# Design review: an antibody Fv against a molybdopterin synthase subunit

The target is the molybdopterin synthase sulfur carrier subunit from Pirellulaceae.

Target sequence: MKFNVLLFAGLRDAAGSDSIDVELTQPIVAGDLIQAIAVALPQAESLVRHSRLAIDGTYINSDGNVETSSAEFALIPPVSGG

Starting Fv, with heavy (HC) and light (LC) chains each numbered sequentially: VH: QVQLQESGPGLVKPSETLSLTCTVSGFSLTSYSGHWVRQAPGKGLEWLGVIFRSGRTSYNTPFTSRLTISVDTSKNQFSLKLSSVTAADTAVYYCARSDEFAMDHWGQGTLVTVSS VL: EIVLTQSPDFQSVTPKEKVTITCRASQSIHEELHWYQQKPDQSPKLLIKHASTLESGIPSRFSGSGSGTDFTLTINSLEAEDAATYYCQQAESLPWTFGQGTKLEIK

Here is the predicted structure of the unmutated complex.
């Protein structure tokens, strides 16, 4: 199952792209997507692991089931204190 | 410079379709989500819906049967159609963009009056 | 749907005073709460994003705090130009919702 995950802020900067593609096999939870992105983007591993996943504009917990790749996936990093 | 501008008829008859266009500049609708928000006279803000960078849409529950949001990325425009309007749909309509789920830039708003 | 309740609905305030506005969510929204200012006859303007991050160009007298269900917008030393209606908005879950608004007027 192939996912296109939108990236923002420091994640976008680290990737040099607005999104990242990862491939996973069911069963999948949100934490698996985050882990796959951390592996694919090692220069931002810590930021990825502290980020939250949203599916079609709604945040999900890391143990939340991911049943389809037919949605808008967004990884939102924490807002760093300025 | 990021700008959004609403346009469309200011007067719509009851039972007809309200149609508005948001023209954007200074950013691409392939990079940011577009939103519609309205405000009835003297009332608060009501989120209507979103068109995501992917072209997927989501609508607020009361509007799911009447609202369509669409995008034309080649024109840097996204649009609202609200069918079967009543006087309760009289409001100032705003378009906005979001980044990291915060609506950081808004249009100036356009008043739409639903009246015979 | 997540309901946001603001307090107070209305407040008459004196310049230079500290003003506190609260927003309570019907369920946890983590830090996914934004504050907007709307002056008469103007569009809303983003002030604070993600509970506590000041938007670029917003004066430092504005600050936000809170997480979970209870959030606060603070104006330290109110200016006359701060007379406006203030809205909280949650972005934890669609549909996005706004608080009912808090109107500040200058005495």
């Amino acid at each position: 199952m192939k996912f296109n995950v939108l990236l923002f802020a420091g994640l976008r900067d680290a990737a040099g792209s607005d999104s990242i593609d990862v491939e996973l096999t069911q069963p999948i939870v949100a934490g698996d997507l985050i882990q796959a992105i951390a592996v694919a983007l090692p220069q931002a591993e810590s930021l990825v692991r502290h980020s939250r996943l949203a599916i079609d504009g709604t945040y999900i917990n890391s143990d939340g089931n991911v049943e389809t790749s037919s949605a808008e996936f967004a990884l939102i990093p924490p807002v760093s204190g300025g | 410079q990021v700008q959004l501008q609403e346009s469309g008829p200011g007067l719509v008859k009851p039972s007809e379709t309200l149609s508005l266009t948001c023209t954007v500049s200074g950013f691409s609708l392939t990079s940011y989500s577009g939103h519609w928000v309205r405000q009835a006279p003297g009332k608060g803000l009501e989120w209507l819906g979103v068109i995501f960078r992917s072209g997927r849409t989501s609508y607020n529950t009361p509007f799911t049967s009447r609202l369509t949001i669409s995008v034309d990325t080649s024109k840097n425009q996204f649009s609202l159609k609200l069918s079967s309007v009543t006087a309760a749909d009289t409001a100032v309509y705003y378009c906005a963009r979001s980044d990291e789920f915060a609506m950081d830039h808004w249009g100036q708003g356009t008043l739409v009056t639903v009246s015979s | 749907e997540i309901v946001l309740t603001q307090s107070p609905d209305f407040q008459s305030v004196t310049p230079k005073e500290k003003v506190t506005i609260t927003c309570r969510a019907s369920q946890s929204i983590h830090e996914e709460l934004h504050w907007y200012q709307q002056k008469p006859d103007q569009s809303p303007k983003l002030l604070i994003k993600h509970a506590s991050t000041l938007e670029s160009g917003i004066p430092s007298r504005f600050s936000g705090s809170g997480s979970g269900t209870d959030f606060t917008l603070t104006i330290n030393s109110l200016e006359a130009e701060d007379a406006a209606t203030y809205y909280c908005q949650q972005a934890e879950s669609l549909p996005w919702t706004f608080g009912q608004g808090t109107k500040l007027e200058i005495k």

Every structure and outcome here comes from a model's prediction, with nothing measured in a lab.

## 1. HC S98D

HC S98D, in CDR-H3, is favored by the calculation over the starting design and becomes the incumbent. Neither serine nor aspartate makes lasting contact with the target. Elsewhere, hydrogen bonds disappear between the HC R53 backbone and target E72, and between LC E32 and target Y59. The contacts do not explain the gain.

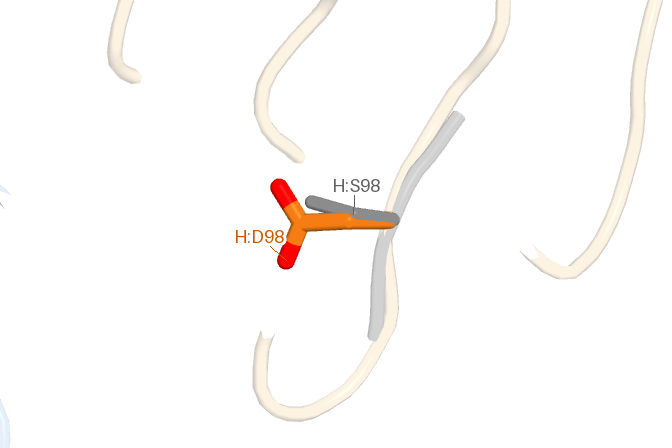
HC S98D, with the old side chain gray and the new one orange; target residues, otherwise blue, are too distant to appear. In every panel, a dashed line is a polar contact in that particular model; some don't hold up in repeat predictions, and the text doesn't count them.

## 2. HC F52Y

With HC F52Y, in CDR-H2, predicted affinity decreases sharply. Phenylalanine rests against target D56, G57 and E72. Tyrosine keeps D56 and E72, loses G57 and adds a hydrogen bond to the D56 backbone. Accommodating the hydroxyl may cost more than that bond returns.

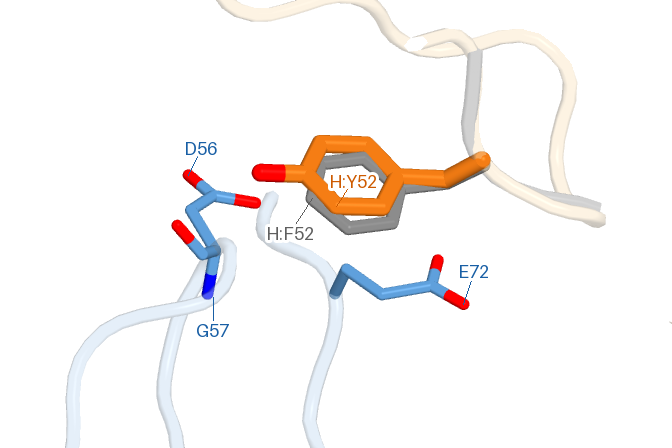
HC F52Y beside target D56, G57 and E72.

## 3. LC L94Y

LC L94Y, in CDR-L3, is much less likely to bind than the incumbent, by the model. Leucine lies against target G57 while its backbone hydrogen-bonds to target T58. The variant cannot be placed reliably, so its contacts are unknown. A ring may be too bulky this close to the target's backbone.

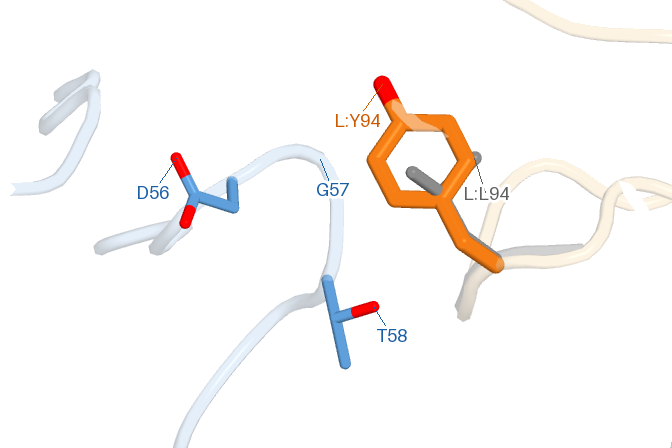
LC L94Y, overlaid on the incumbent's pose, with target D56, G57 and T58.

## 4. LC E92D

The calculation strongly disfavors LC E92D, in CDR-L3. Aspartate preserves the salt bridge to target R52 and the bond between its backbone and that of target Y59, but loses glutamate's packing against Y59. A new contact between LC T53 and target V79 does not compensate. The shorter side chain probably cannot serve R52 and Y59 equally well at once.

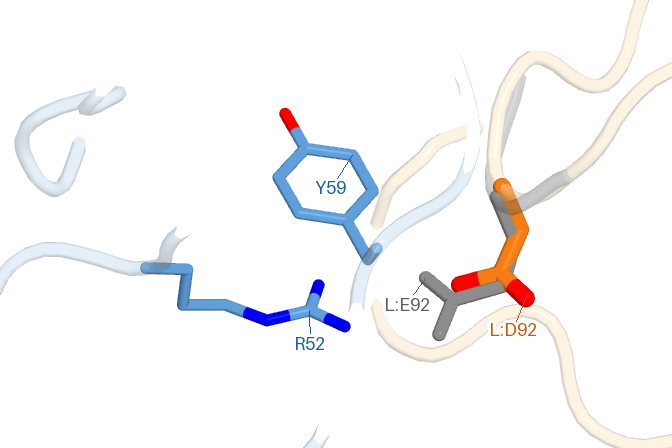
LC E92D with target R52 and Y59.

## 5. LC S93N

LC S93N, also in CDR-L3, brings a large decrease in predicted affinity. Serine sits against target T58, which asparagine only grazes. Hydrogen bonds appear from HC S33 and the HC R53 backbone to target E72, and from LC E32 to target Y59. The small residue's close fit seems to matter more than these additions.

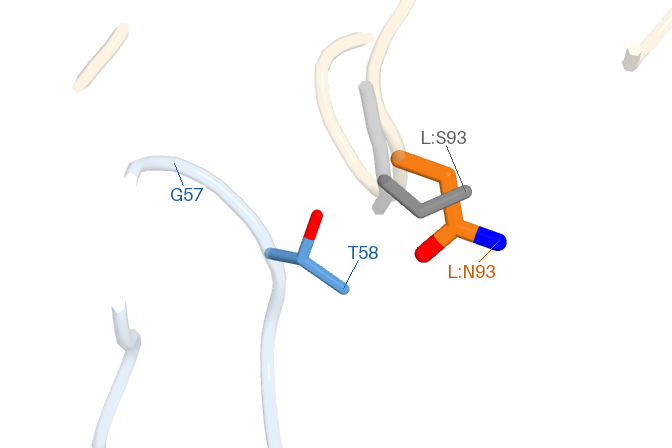
LC S93N near target G57 and T58.

## 6. LC H30E

LC H30E, in CDR-L1, leaves predicted affinity essentially unchanged, and the incumbent stays. Histidine both touches target R52 and hydrogen-bonds to it, whereas glutamate only touches it. No salt bridge forms, so placing an opposite charge nearby does not guarantee a useful pair.

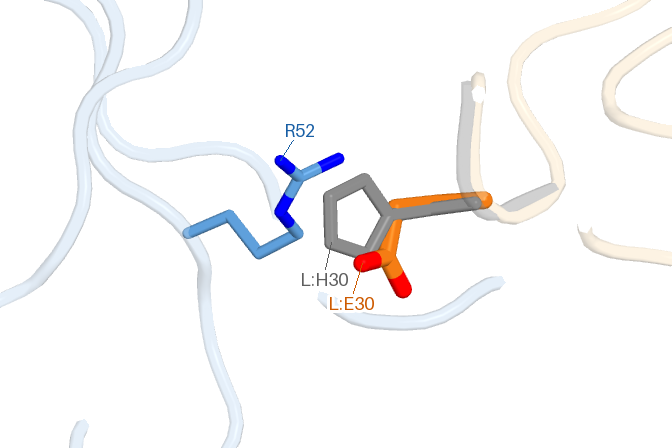
LC H30E next to target R52.

## 7. HC S58K

Predicted affinity increases with HC S58K, in CDR-H2, which joins HC S98D in the incumbent. Serine has no persistent target contact, but lysine reaches target D56, and LC E32 regains its hydrogen bond to target Y59. A long, positive side chain plausibly suits this acidic spot, although the modelled contact is packing rather than a salt bridge.

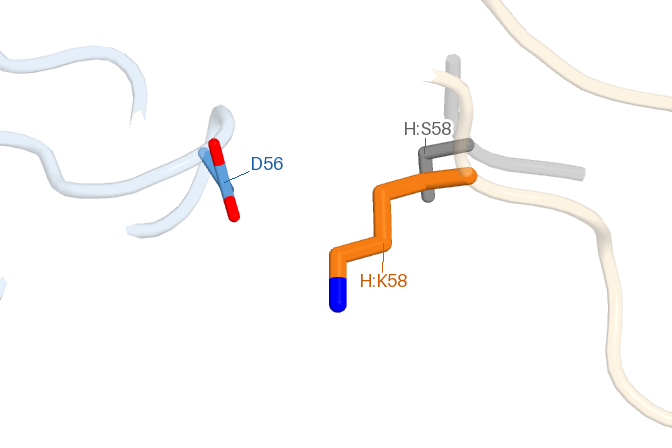
HC S58K with target D56.

## 8. HC E100Y

HC E100Y, in CDR-H3, is disfavored by the calculation. Glutamate touches only target F8, while tyrosine spreads over F8, A9, I76 and P77 and hydrogen-bonds to the P77 backbone. HC F101 also gains contact with target I76, and LC S93 with target T58. These added contacts do not explain the decline, though the rigid ring may be awkward to fit.

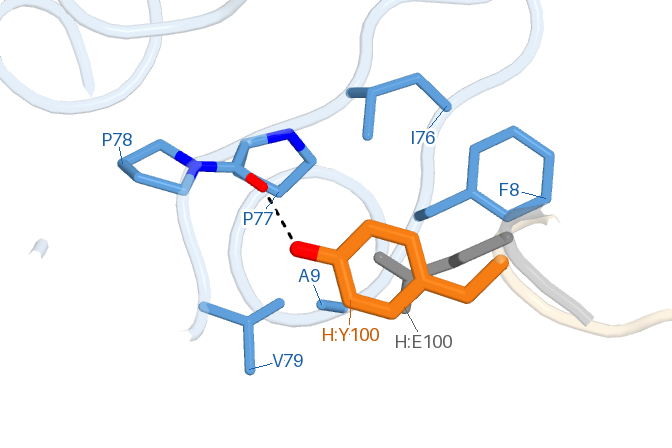
HC E100Y among target F8, A9, I76, P77, P78 and V79.

## 9. HC E100M

HC E100M makes the Fv more likely to bind, by the model, and is carried forward with HC S58K+S98D. Methionine keeps glutamate's contact with target F8 and extends to target I76 and P77. A flexible, uncharged chain probably conforms to this hydrophobic patch better than either a carboxylate or a tyrosine ring.

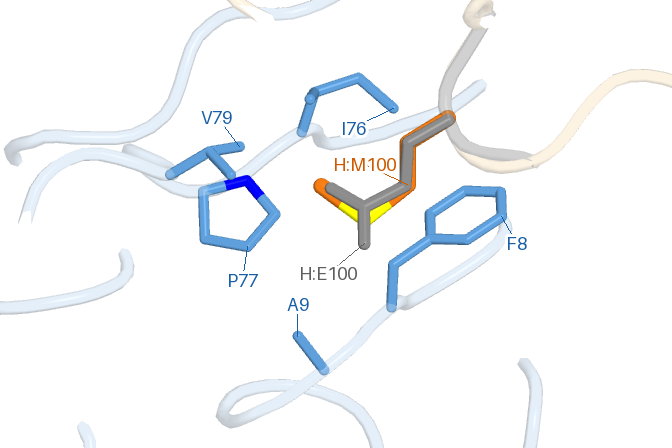
HC E100M among target F8, A9, I76, P77 and V79.

## 10. HC F52I

HC F52I is strongly disfavored by the calculation relative to the new incumbent. Isoleucine retains contact with target D56 and E72 but not G57. Nearby, HC R53 gains packing against target E72, and HC K58 forms a salt bridge with target D56. The contacts leave the size of the loss unexplained; branching next to the backbone may fit poorly here.

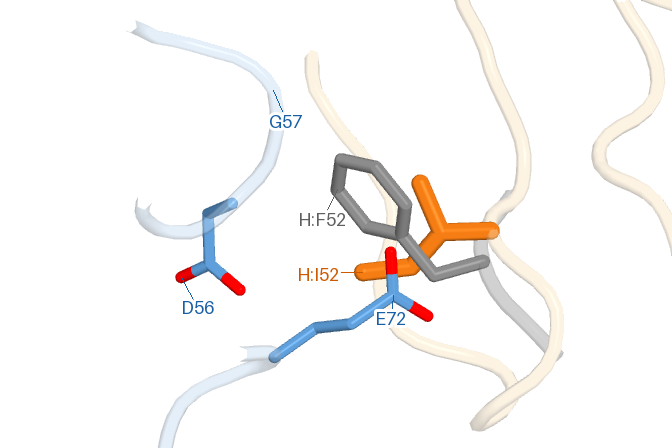
HC F52I beside target D56, G57 and E72.

## 11. LC L94Y

LC L94Y recurs, now on the HC S58K+S98D+E100M background, and predicted affinity again decreases steeply. Leucine's packing against target G57 and backbone bond to target T58 give way to a complex too uncertain to interpret. The HC substitutions gained in between do not make tyrosine tolerable.

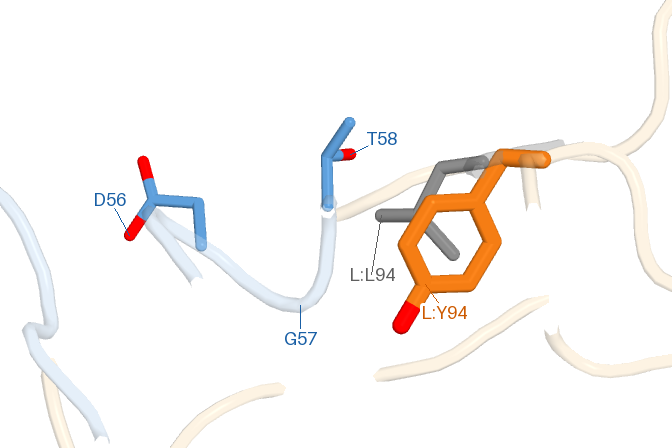
LC L94Y near target D56, G57 and T58.

## 12. LC L94T

By the model, the LC L94T variant is less likely to bind. Threonine keeps the contact with target G57 and the backbone bond to target T58, and adds another hydrogen bond to T58. LC W96 also comes against G57. No lost contact accounts for the result, but leucine's larger nonpolar surface may cover the glycine better.

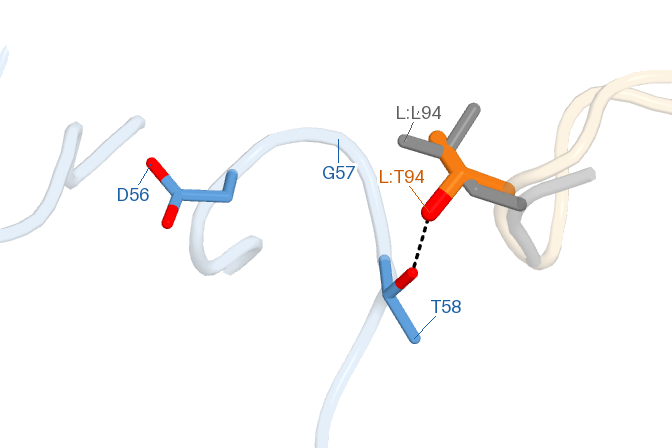
LC L94T near target D56, G57 and T58.

## 13. HC F101N

HC F101N, in CDR-H3, greatly decreases predicted affinity. Phenylalanine spans target A54, G57, Y59 and I76, whereas asparagine merely brushes Y59 and I76. The small polar amide probably leaves this largely nonpolar surface at the heart of the site unfilled.

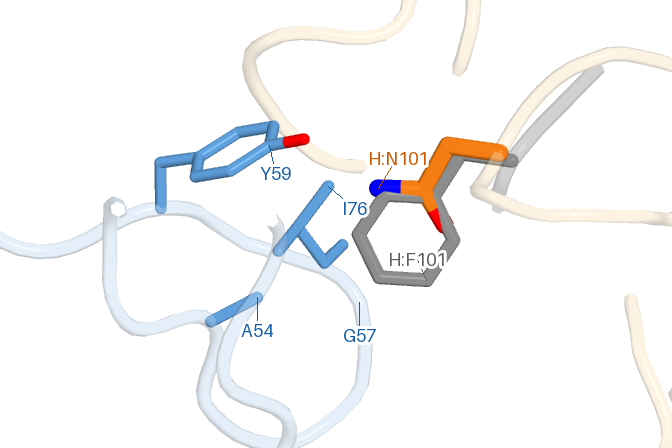
HC F101N with target A54, G57, Y59 and I76.

## 14. HC F52L

The calculation is about neutral on HC F52L, so the incumbent keeps phenylalanine. Leucine holds target D56 and E72 and loses G57. The backbones of HC R53 and S54 gain hydrogen bonds to target E72, and HC R56 gains packing against target D56. Since tyrosine and isoleucine also lose G57, that loss alone cannot explain their penalties. Side-chain shape and the way the loop settles are likelier causes.

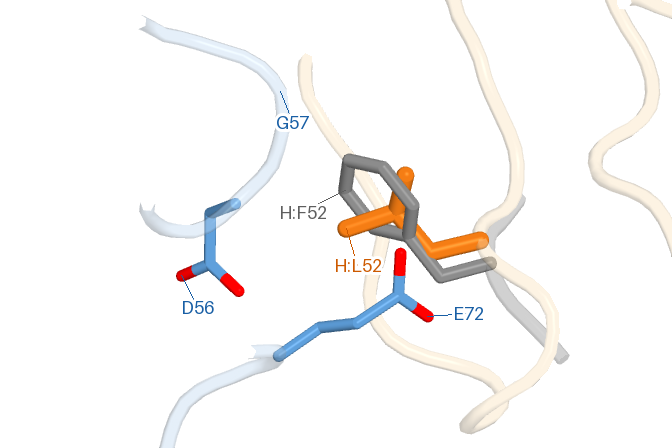
HC F52L beside target D56, G57 and E72.

## 15. LC E92R

With LC E92R, the model finds binding much less likely. Arginine keeps the backbone bond and packing with target Y59 and adds a hydrogen bond to target N61, but replaces the salt bridge with a positive charge beside target R52. LC H30 loses its hold on R52, while LC E32 forms a salt bridge to it. Charge repulsion is the probable cost, despite this new pairing.

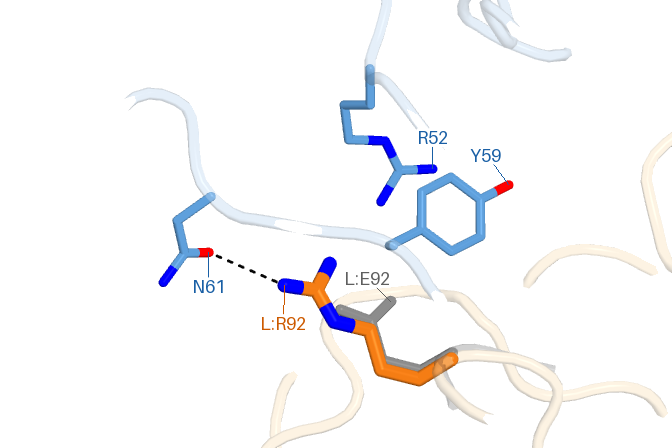
LC E92R with target R52, Y59 and N61.

## 16. LC E92L

Predicted affinity decreases with LC E92L. Leucine preserves the backbone bond and packing with target Y59, but target R52 loses both the salt bridge and its hydrogen bond to LC H30. The penalty is milder than those of aspartate and arginine, suggesting that glutamate contributes through its fit against Y59 as well as its charge.

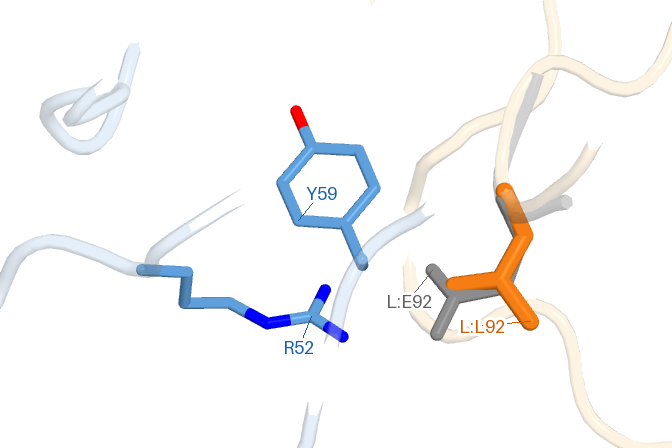
LC E92L with target R52 and Y59.

## 17. LC H50K

LC H50K, in CDR-L2, is about as likely to bind as the incumbent, by the model, and is not retained. Lysine touches target V79 as histidine does, and adds a hydrogen bond to target Y59. The cost of ordering a flexible side chain may offset that bond.

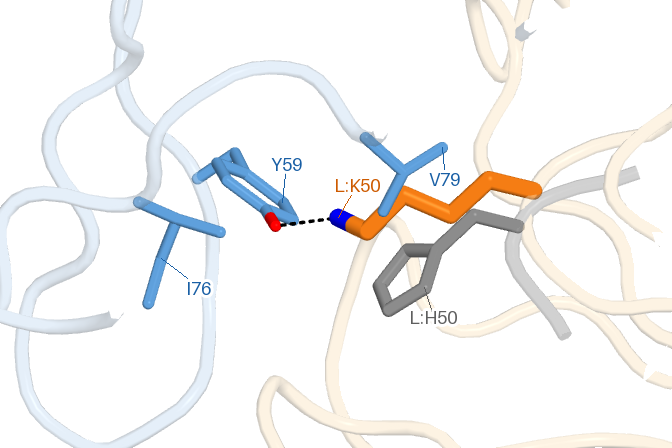
LC H50K near target Y59, I76 and V79.

## 18. LC A91Y

LC A91Y, in CDR-L3, is heavily disfavored by the calculation. Alanine only skims target G57 and Y59. Tyrosine presses against Y59, but LC E32 loses its hydrogen bond to that residue and LC H30 loses contact with target R52. Across the interface, HC R53 now meets target F8, bonds to the backbone of target D18 and approaches the like-charged target R12. Such widespread changes suggest that the ring shifts the whole Fv.

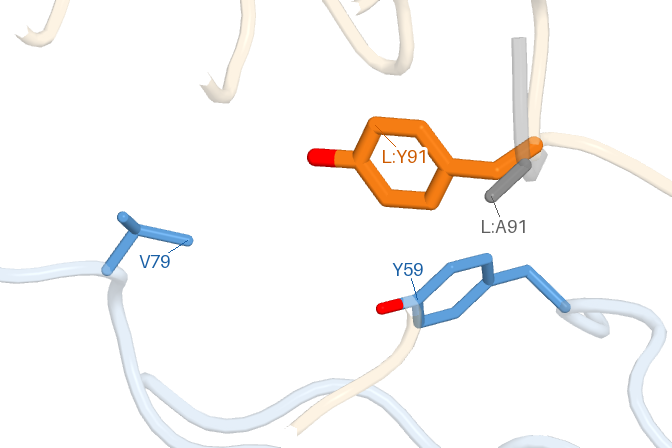
LC A91Y near target Y59 and V79.

## The resulting design

The best design is HC S58K+S98D+E100M, from variant 9, with the LC unchanged. The calculation strongly favors it over the start, and its interface is modelled with confidence.

Final sequences: VH: QVQLQESGPGLVKPSETLSLTCTVSGFSLTSYSGHWVRQAPGKGLEWLGVIFRSGRTKYNTPFTSRLTISVDTSKNQFSLKLSSVTAADTAVYYCARDDMFAMDHWGQGTLVTVSS VL: EIVLTQSPDFQSVTPKEKVTITCRASQSIHEELHWYQQKPDQSPKLLIKHASTLESGIPSRFSGSGSGTDFTLTINSLEAEDAATYYCQQAESLPWTFGQGTKLEIK

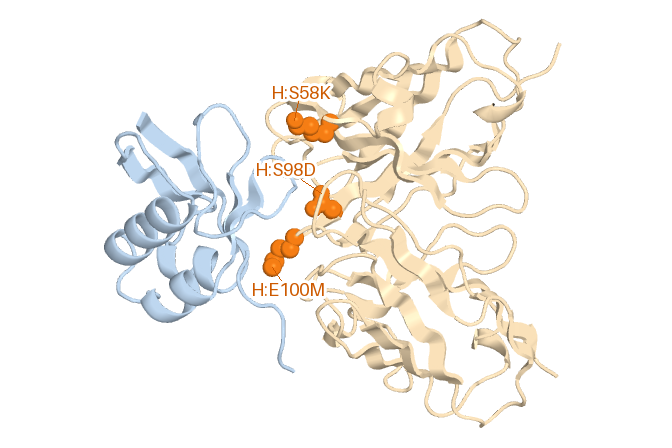
The final complex, with the target pale blue, the Fv pale orange and the substituted side chains as orange spheres.

## What this target wants from a binder

The predictions favor a close fit around the target's D56 to Y59 loop, with hydrophobic CDR-H3 residues alongside. HC F101 supplies a large nonpolar ring over target A54, G57, Y59 and I76. At HC 100, flexible methionine is preferred to glutamate or tyrosine against target F8, I76 and P77.

In CDR-L3, the model favors glutamate at LC 92, which pairs with target R52 while lying against Y59. It also prefers the small LC A91 and S93, and leucine at LC 94 over target G57. In CDR-H2, it favors phenylalanine or leucine at HC 52 and lysine at HC 58, near the salt bridge between HC R56 and target D56. Aspartate is favored at HC 98, though no direct contact explains why. LC H30E and LC H50K are each tolerated without predicted benefit.

The predictions argue against tyrosine at LC 91 or 94, asparagine at LC 93 or HC 101, tyrosine or isoleucine at HC 52, and shortening LC E92 or removing or reversing its charge. Extra contacts alone are a poor guide, since several variants gain hydrogen bonds while their predicted affinity decreases.